Reading a nanobody interface on a Salinicoccus thioesterase

The surface this nanobody covers on the Salinicoccus thioesterase is mostly helical, mixing exposed aromatic rings with acidic side chains. Strand residues border it, as does a loop carrying a lysine.

Target sequence: METIKTENGVVIEYPAGCGNAPRKFFLVEAVAAVLEKDGPFLEGAVTEEAQLPEIPGDIEKITMNSIITHGKDAAMECTLHFQSRASLEAGIFVTFKSAGKNVIRRVNIFRKAAE

Starting nanobody: QVQLVESGGGLVQAGGSLRLSCTASGRTDSIDAMAWFRQAPGKEREFLATVTWRYDMTYYMDSVKGRFTISRDKGKNTVYLQMDSLKPEDTAVYYCTALDFLDIDLRYWGQGTQVTVSS

Predicted complex (target, then binder):
């Protein structure tokens, strides 16, 4: 696992070797941009039709357990770690506008039900 | 619209070290990642390492991992390649590149700098 830290202090862990695919590095940076509310990045990287999910303000770490890309589609299995509550496991599915440009057209998040 | 200028190449004995620099100018706000490639005589261009501009994520090919270190200085629009434990097989022209994530097929290239490692 490799680690980065956003400017607002959220830790992101991601799989080693993501850098052999520029789209995977883009996805890690897109997660960071969402957590930081980086408007300039997101205006270029996300279409107006894409409905980005609201992100809880109490996330302290995201573990990106796996990142899979194929054509214009991607999926990420993540664990969201919170300051004062139980972690959540989520599947994040992304559709790009095309295979050759990193512009996100659609995001779907599926969360594991609490037990 | 991005110009890249490499420097720091030269002749070094095997086992030695060199530090390459690459300074970007022009539309540098469009740069999302920078990388180093090399091309030895008679061989295809080889990717070596990359660093992302915003979050400093790095990746290395196995052939250079542990010997080469990529780093960047955002304030100077500069990427570096620290090359340690150099071998004669590292002799090549080294190229700096820059990538805009919004168009992954568009990569800017420098003119290259020669590194020669003598035995």
């Amino acid at each position: 696992m490799e680690t980065i830290k956003t400017e607002n202090g959220v830790v992101i862990e991601y799989p080693a070797g993501c850098g052999n695919a520029p789209r995977k590095f883009f996805l890690v940076e897109a997660v960071a941009a969402v957590l930081e509310k980086d408007g300039p990045f997101l205006e270029g990287a996300v279409t107006e039709e894409a409905q980005l999910p609201e992100i809880p303000g109490d996330i302290e770490k995201i573990t990106m357990n796996s990142i899979i890309t194929h054509g214009k589609d991607a999926a990420m299995e993540c664990t969201l770690h919170f300051q004062s509550r139980a972690s959540l496991e989520a599947g994040i599915f992304v559709t790009f506008k095309s295979a050759g440009k990193n512009v996100i057209r659609r995001v779907n998040i599926f969360r594991k039900a609490a037990e | 619209q991005v110009q890249l200028v490499e420097s720091g190449g030269g002749l070094v004995q095997a086992g030695g070290s060199l530090r390459l620099s690459c300074t970007a100018s022009g539309r540098t706000d469009s740069i999302d990642a920078m990388a180093w490639f090399r091309q030895a005589p008679g061989k295809e261009r080889e990717f070596l390492a990359t660093v992302t501009w915003r979050y400093d994520m790095t990746y290395y090919m196995d052939s250079v991992k542990g010997r080469f270190t990529i780093s960047r200085d955002k304030g100077k629009n500069t990427v570096y390649l620290q090359m340690d434990s150099l071998k004669p097989e590292d002799t090549a022209v080294y190229y700096c590149t820059a990538l805009d994530f919004l168009d992954i097929d568009l990569r800017y290239w420098g003119q290259g700098t020669q590194v020669t490692v003598s035995s």

Residues are numbered sequentially along each chain, without an antibody numbering scheme. At the start, the binder's CDR2 lies across the target's Phe25 and Glu29, while CDR3 reaches Pro22, Phe26, Gly44 and the loop from Gly100 to Asn102. Every structure and every gain, loss or tie described here is a computational estimate, not a measurement. Each mutant is built on and compared with the baseline, the best design so far.

1. What does M57L do in CDR2? It is predicted to be neutral, so Met57 stays. The methionine touches the target's Ile4, Tyr14, Phe25, Val28 and Glu29, and leucine keeps all but Phe25. Nearby, the binder's Phe47 and Thr50 gain contacts while Tyr55 and Tyr59 lose some. This largely nonpolar patch seems to accept either hydrophobic side chain.

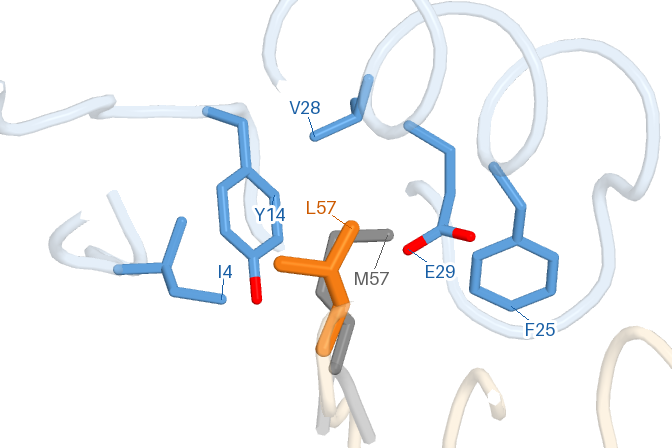
M57L beside the target's Ile4, Tyr14, Phe25, Val28 and Glu29, with the old side chain gray, the new one orange and target residues blue. The close-ups each come from a single predicted structure, whose polar contacts are dashed; a bond that most other predictions lack is treated as absent in the text.

2. How does L102Q fare in CDR3? It is predicted to be deleterious and is dropped. The binder's Leu102 rests against the target's Gly44, where the lack of a side chain leaves helix backbone exposed. A polar amide may cover that spot less well, but the mutant cannot be placed reliably, so its contacts are unknown.

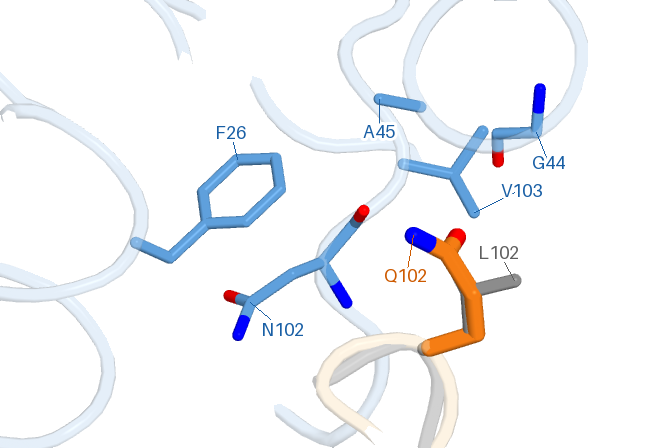
L102Q with the target's Phe26, Gly44, Ala45, Asn102 and Val103.

3. What about L102K at the same position? The predicted effect is neutral, and leucine is retained. Lysine preserves the contact with the target's Gly44. Its long hydrocarbon stem can plausibly stand in for leucine while the charged tip stays in water, which the shorter glutamine would manage less easily.

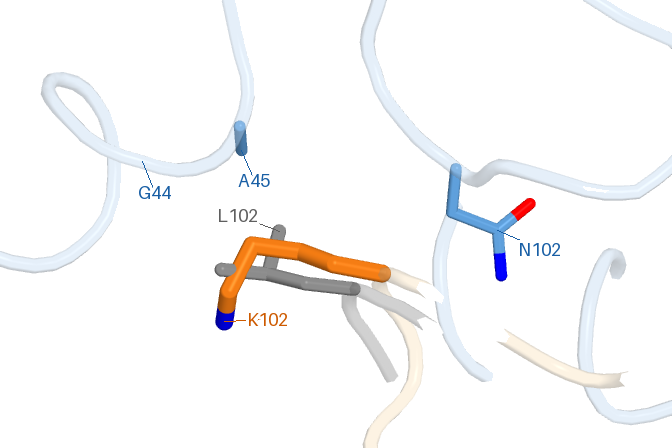
L102K near the target's Gly44, Ala45 and Asn102.

4. What follows from D32E in CDR1? It is predicted to be beneficial and becomes the baseline. The binder's Asp32 has no consistent partner, whereas Glu32 comes close to the target's Glu29. Like charges repel, so that contact does not explain the gain. Shifts elsewhere may contribute: the binder's Phe101 now meets the target's Phe41 and Ala45, and Tyr55 hydrogen-bonds to the target's Asp38 while leaving Ile4.

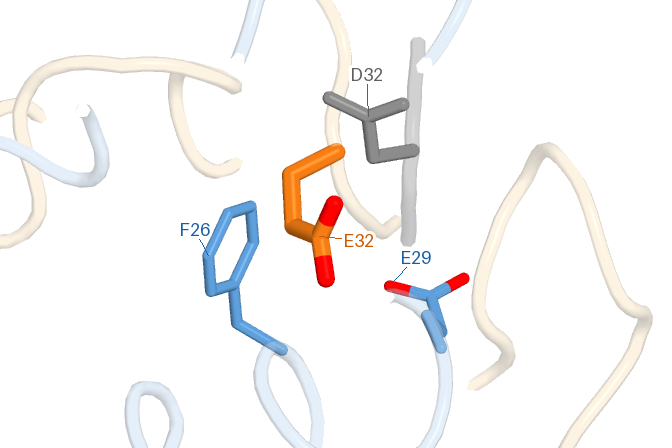
D32E alongside the target's Phe26 and Glu29.

5. How does the complex respond to F101L+D103S in CDR3? The pair is predicted to destabilize it strongly and is discarded. In the baseline, the binder's Phe101 covers the target's Phe26, Phe41, Gly44 and Ala45, and Asp103 forms a salt bridge with the target's Lys101. The mutant has no dependable modelled position. Losing the ring or the charge could each be costly, and their shares cannot be separated.

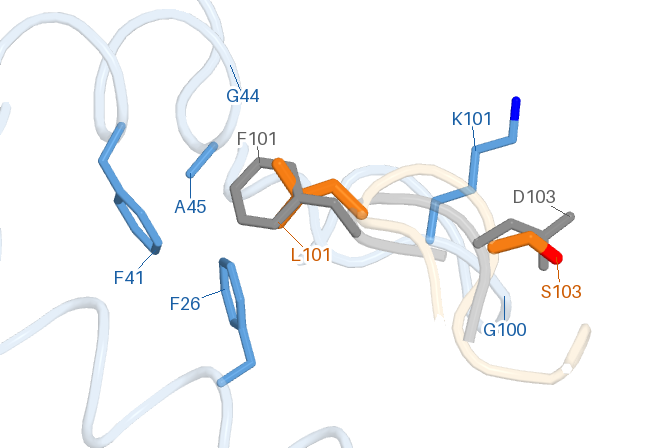
F101L+D103S with the target's Phe26, Phe41, Gly44, Ala45, Gly100 and Lys101.

6. What is the effect of Y55F in CDR2? It is predicted to be deleterious, so Tyr55 remains. The tyrosine lies against the target's Glu29, Ala32, Glu36 and Phe41 and hydrogen-bonds to Asp38. With phenylalanine, the binder's placement becomes uncertain. Since only a hydroxyl is removed, that group probably helps seat the ring among these acidic residues.

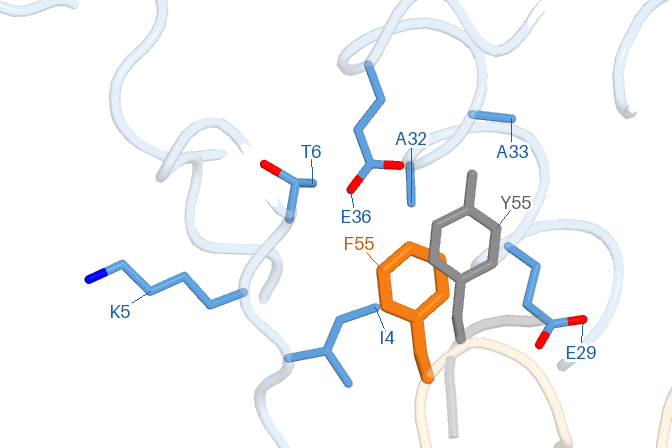
Y55F near the target's Ile4, Glu29, Ala32 and Glu36.

7. What happens with T52W+L102N, spanning CDR2 and CDR3? The combination is predicted to be strongly deleterious and is set aside. The binder's small Thr52 touches the target's Phe25 and hydrogen-bonds to Glu29, while Leu102 makes a backbone hydrogen bond with the target's Asn102. No reliable arrangement emerges for the mutant. Tryptophan may crowd the helix and asparagine may offer too little nonpolar surface, but neither is tested alone.

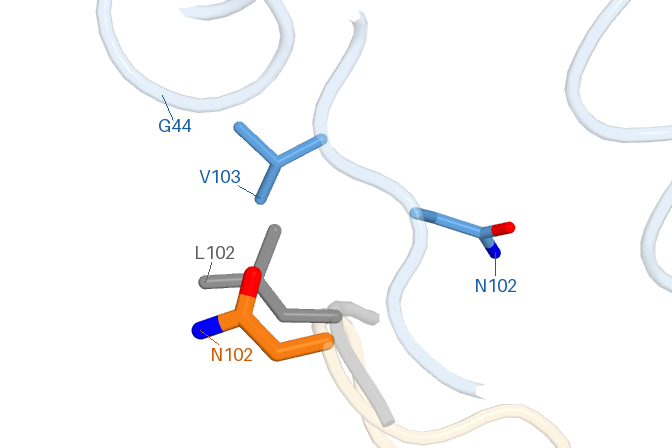
L102N, from T52W+L102N, beside the target's Gly44, Asn102 and Val103.

8. And T52K on its own? It is predicted to destabilize the complex greatly, and threonine is kept. Lysine might seem a natural partner for the target's Glu29, yet the modelled binder settles into no clear position. Threonine likely suits the site because it is short enough to sit against the target's Phe25 while bonding to Glu29. A complementary charge also needs room.

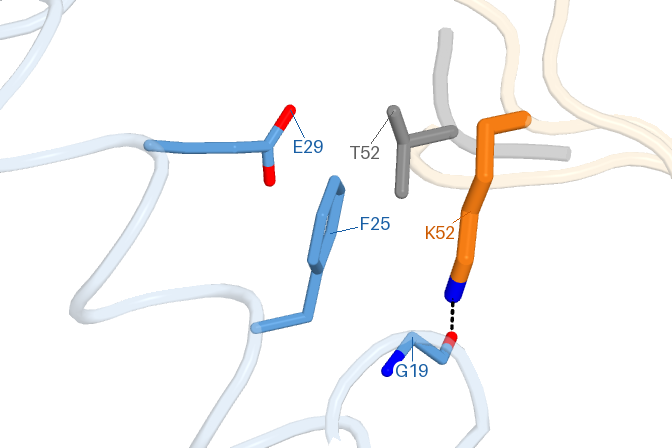
T52K with the target's Gly19, Phe25 and Glu29.

9. Where does D103Y in CDR3 lead? The prediction is strongly deleterious, leaving the baseline unchanged. The binder's Asp103 both touches the target's Lys101 and pairs with its charge. Tyrosine is bulky and uncharged, so it cannot make that salt bridge, and the mutant's contacts are unresolved. The result suggests that a small acid helps anchor CDR3 to this loop.

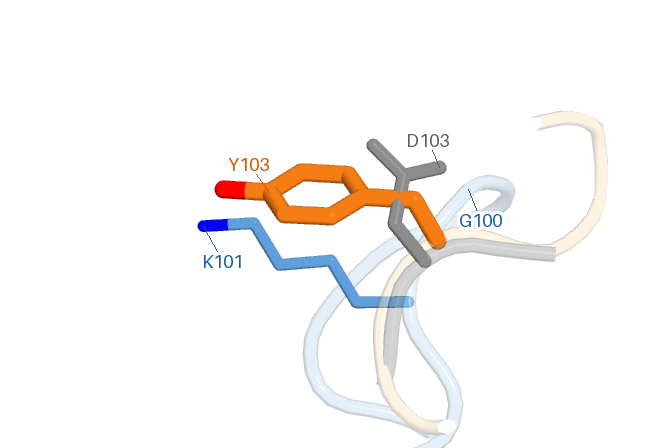
D103Y next to the target's Gly100 and Lys101.

10. What comes of A33L+I104L, in CDR1 and CDR3? The pair is predicted to be strongly beneficial, and both mutations are carried forward. The binder's Ala33 has no stable contact, but Leu33 reaches the target's Pro22. Leu104 keeps isoleucine's contact and backbone hydrogen bond with the target's Gly100 and adds Arg23 and Asn102. Elsewhere, the binder's Leu102 gains Gly44 and Ala45, and Tyr55 regains Ile4 but loses its bond to Asp38. Fuller nonpolar coverage is a plausible reason, though neither mutation can be credited alone.

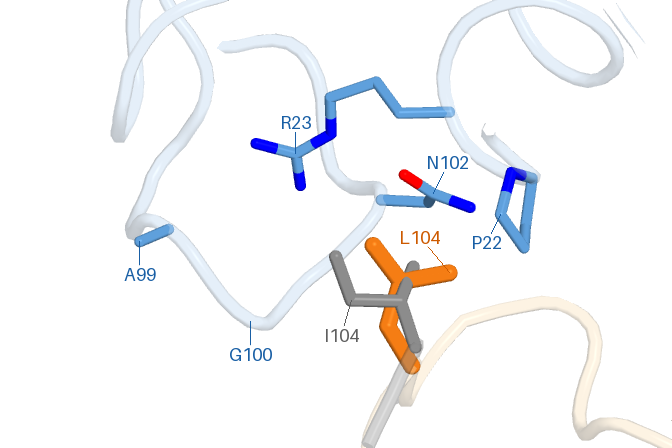
I104L, from A33L+I104L, among the target's Pro22, Arg23, Ala99, Gly100 and Asn102.

11. How does F101W in CDR3 compare? It is predicted to stabilize the complex and joins the baseline. Here the binder's Phe101 touches the target's Phe26, Phe41 and Ala45. Tryptophan trades Phe26 for Gly44 and preserves the rest, including a backbone hydrogen bond to the target's Asn102. Its broader ring may lie better over the flat patch that glycine and alanine provide.

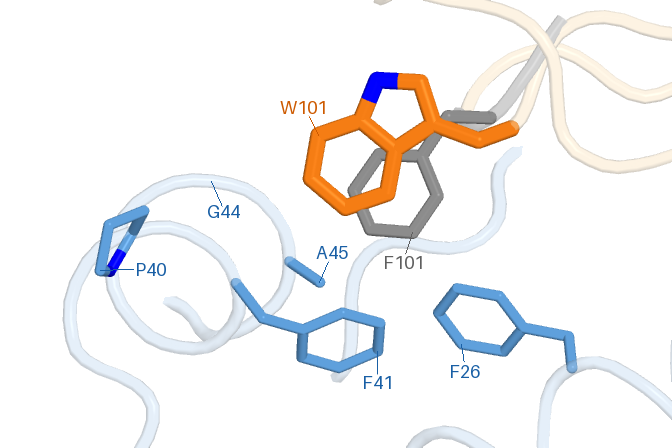
F101W with the target's Phe26, Pro40, Phe41, Gly44 and Ala45.

12. What does Y55F+L102Y bring? It is predicted to be highly deleterious and is not kept. The binder's Phe55 still touches the target's Ile4, Glu29 and Ala32 but lacks the hydrogen bond that Tyr55 now makes to Glu36. Tyr102 keeps its backbone bond yet leaves the target's Gly44 and Ala45 for Lys101 and Val103. The binder's Thr52 also loses its bond to Glu29, Tyr59 leaves Phe25, and Trp101 leaves Phe41. The disturbance thus appears to involve both CDR2 and CDR3.

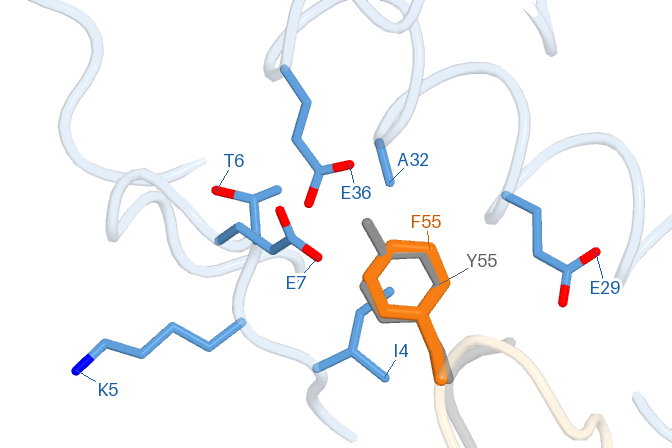
Y55F, from Y55F+L102Y, beside the target's Ile4, Glu29, Ala32 and Glu36.

13. What difference does D103E make? It is predicted to be deleterious, so aspartate stays. Glutamate retains the salt bridge with the target's Lys101, but the binder's Trp101 moves from Phe41 and Gly44 toward Phe25 and Phe26. The binder's Tyr59 also loses Phe25, while Glu32 comes against Glu29. The extra methylene may nudge CDR3 out of place, implying that length matters as well as charge.

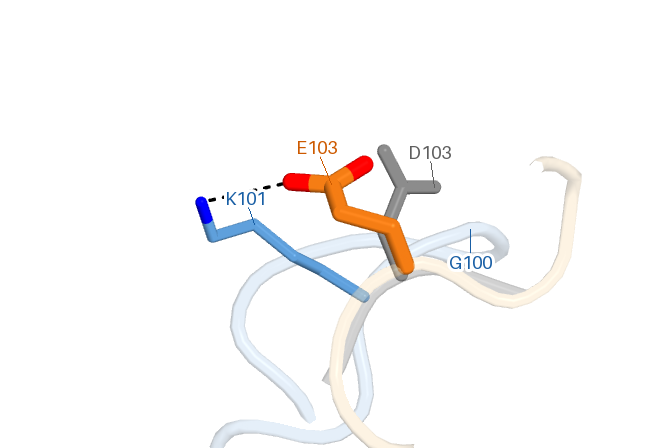
D103E by the target's Gly100 and Lys101.

14. How does L102Y behave alone? It is predicted to destabilize the complex and is dropped. Tyrosine keeps the backbone bond with the target's Asn102 but gives up Gly44 and Ala45, touching Val103 instead. The rigid ring seems unable to lie where leucine does. The penalty is smaller than for Y55F+L102Y on the same baseline, suggesting that Y55F adds a cost of its own.

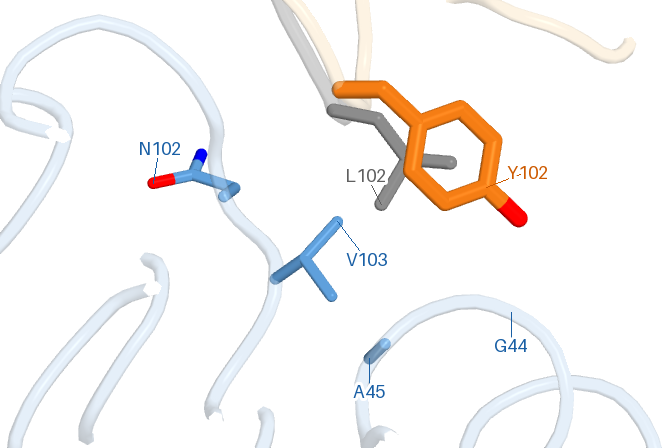
L102Y with the target's Gly44, Ala45, Asn102 and Val103.

15. What results from W53L in CDR2? A large destabilization of the complex is predicted, and Trp53 is retained. Neither side chain touches the target consistently, so direct contacts offer no explanation. The binder's Trp101 does shift, leaving the target's Gly44 for Phe25, Phe26 and Glu29. Trp53 may support the shape of the binding loops from within the nanobody.

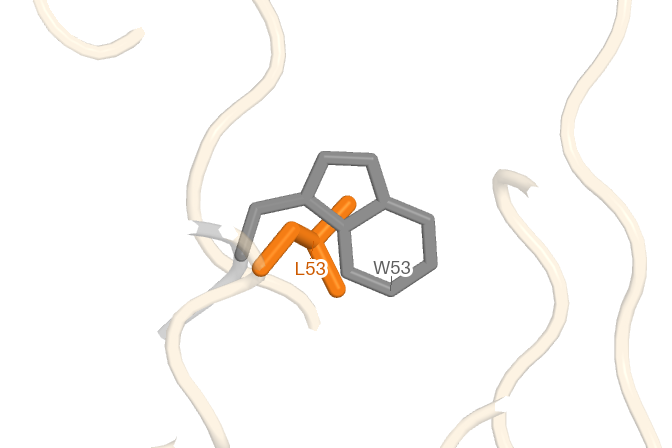
W53L, with no target residue close enough to be drawn.

16. What does L33F do in CDR1? It is predicted to be beneficial and enters the baseline. The binder's Leu33 reaches only the target's Pro22, whereas Phe33 also meets Phe25 and Phe26. An aromatic ring plausibly fills this hydrophobic stretch of helix more completely. The binder's Trp101 also gains Phe26, and both Glu32 and Arg54 come against the target's Glu29.

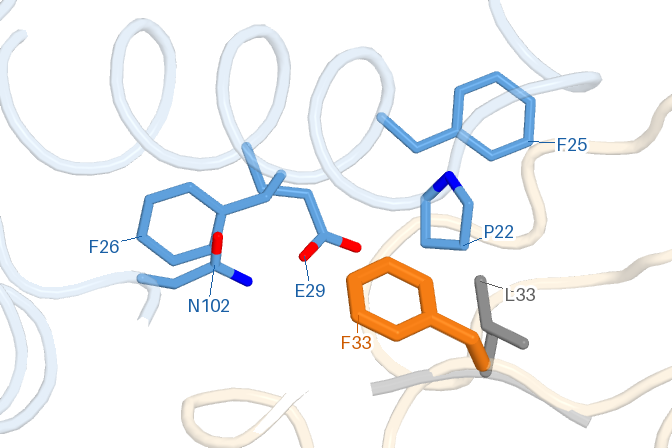
L33F among the target's Pro22, Phe25, Phe26, Glu29 and Asn102.

17. How does L102Y fare with Phe33 in place? It is again predicted to be deleterious, and Leu102 stays. As before, tyrosine holds the backbone bond to the target's Asn102 but exchanges Gly44 and Ala45 for Val103. The binder's Arg54 leaves Glu29 and forms salt bridges with the target's Glu36 and Asp38, which apparently do not make up for the lost helix contacts.

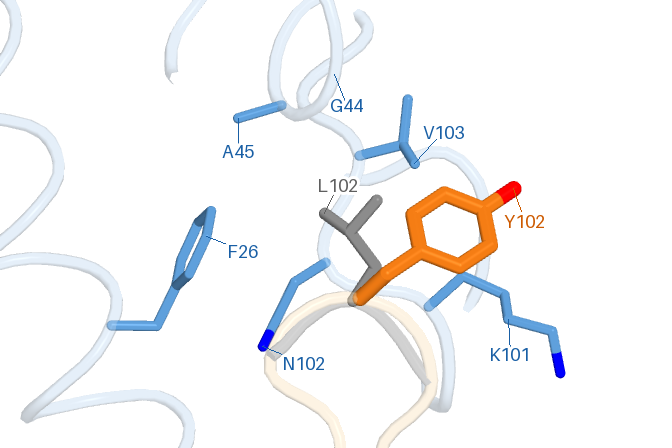
L102Y near the target's Phe26, Gly44, Ala45, Lys101, Asn102 and Val103.

The best design overall is mutant 16, which carries D32E+A33F+F101W+I104L relative to the start. Its interface is modelled with confidence, and it is predicted to be far better than the starting nanobody.

Final nanobody: QVQLVESGGGLVQAGGSLRLSCTASGRTDSIEFMAWFRQAPGKEREFLATVTWRYDMTYYMDSVKGRFTISRDKGKNTVYLQMDSLKPEDTAVYYCTALDWLDLDLRYWGQGTQVTVSS

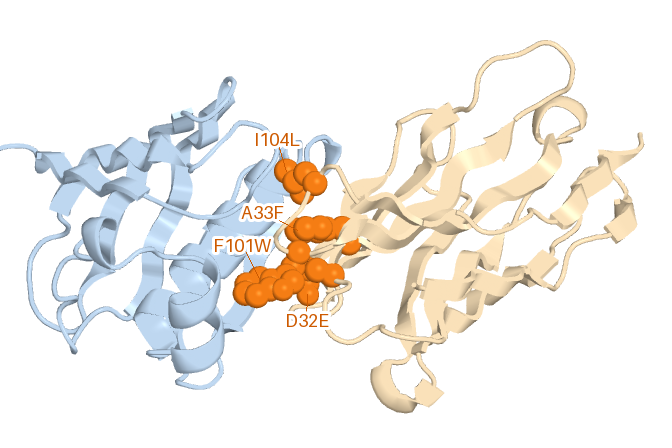
The whole final complex, with the target pale blue, the binder pale orange and the side chains that differ from the start as orange spheres.

On this target, the predictions favor broad nonpolar coverage of the helices. The binder's Phe33 spans the target's Pro22, Phe25 and Phe26, and Trp101 covers Phe26, Phe41, Gly44 and Ala45. Binder position 102 suits leucine against Gly44 and Ala45, with lysine tolerated in the starting design, and position 57 accepts methionine or leucine. Leu104 lies along the target's loop, though its benefit is seen only together with A33L.

The favored polar contacts are closely fitted: the binder's small Thr52 bonds to the target's Glu29, the Tyr55 hydroxyl to Glu36, and the short Asp103 to Lys101. The predictions also prefer Glu32 and Trp53 in the binder, for reasons their own contacts leave open. They disfavor a long side chain at 52, leucine at 53, loss of the hydroxyl at 55, glutamine or tyrosine at 102, and a longer acid or an aromatic ring at 103.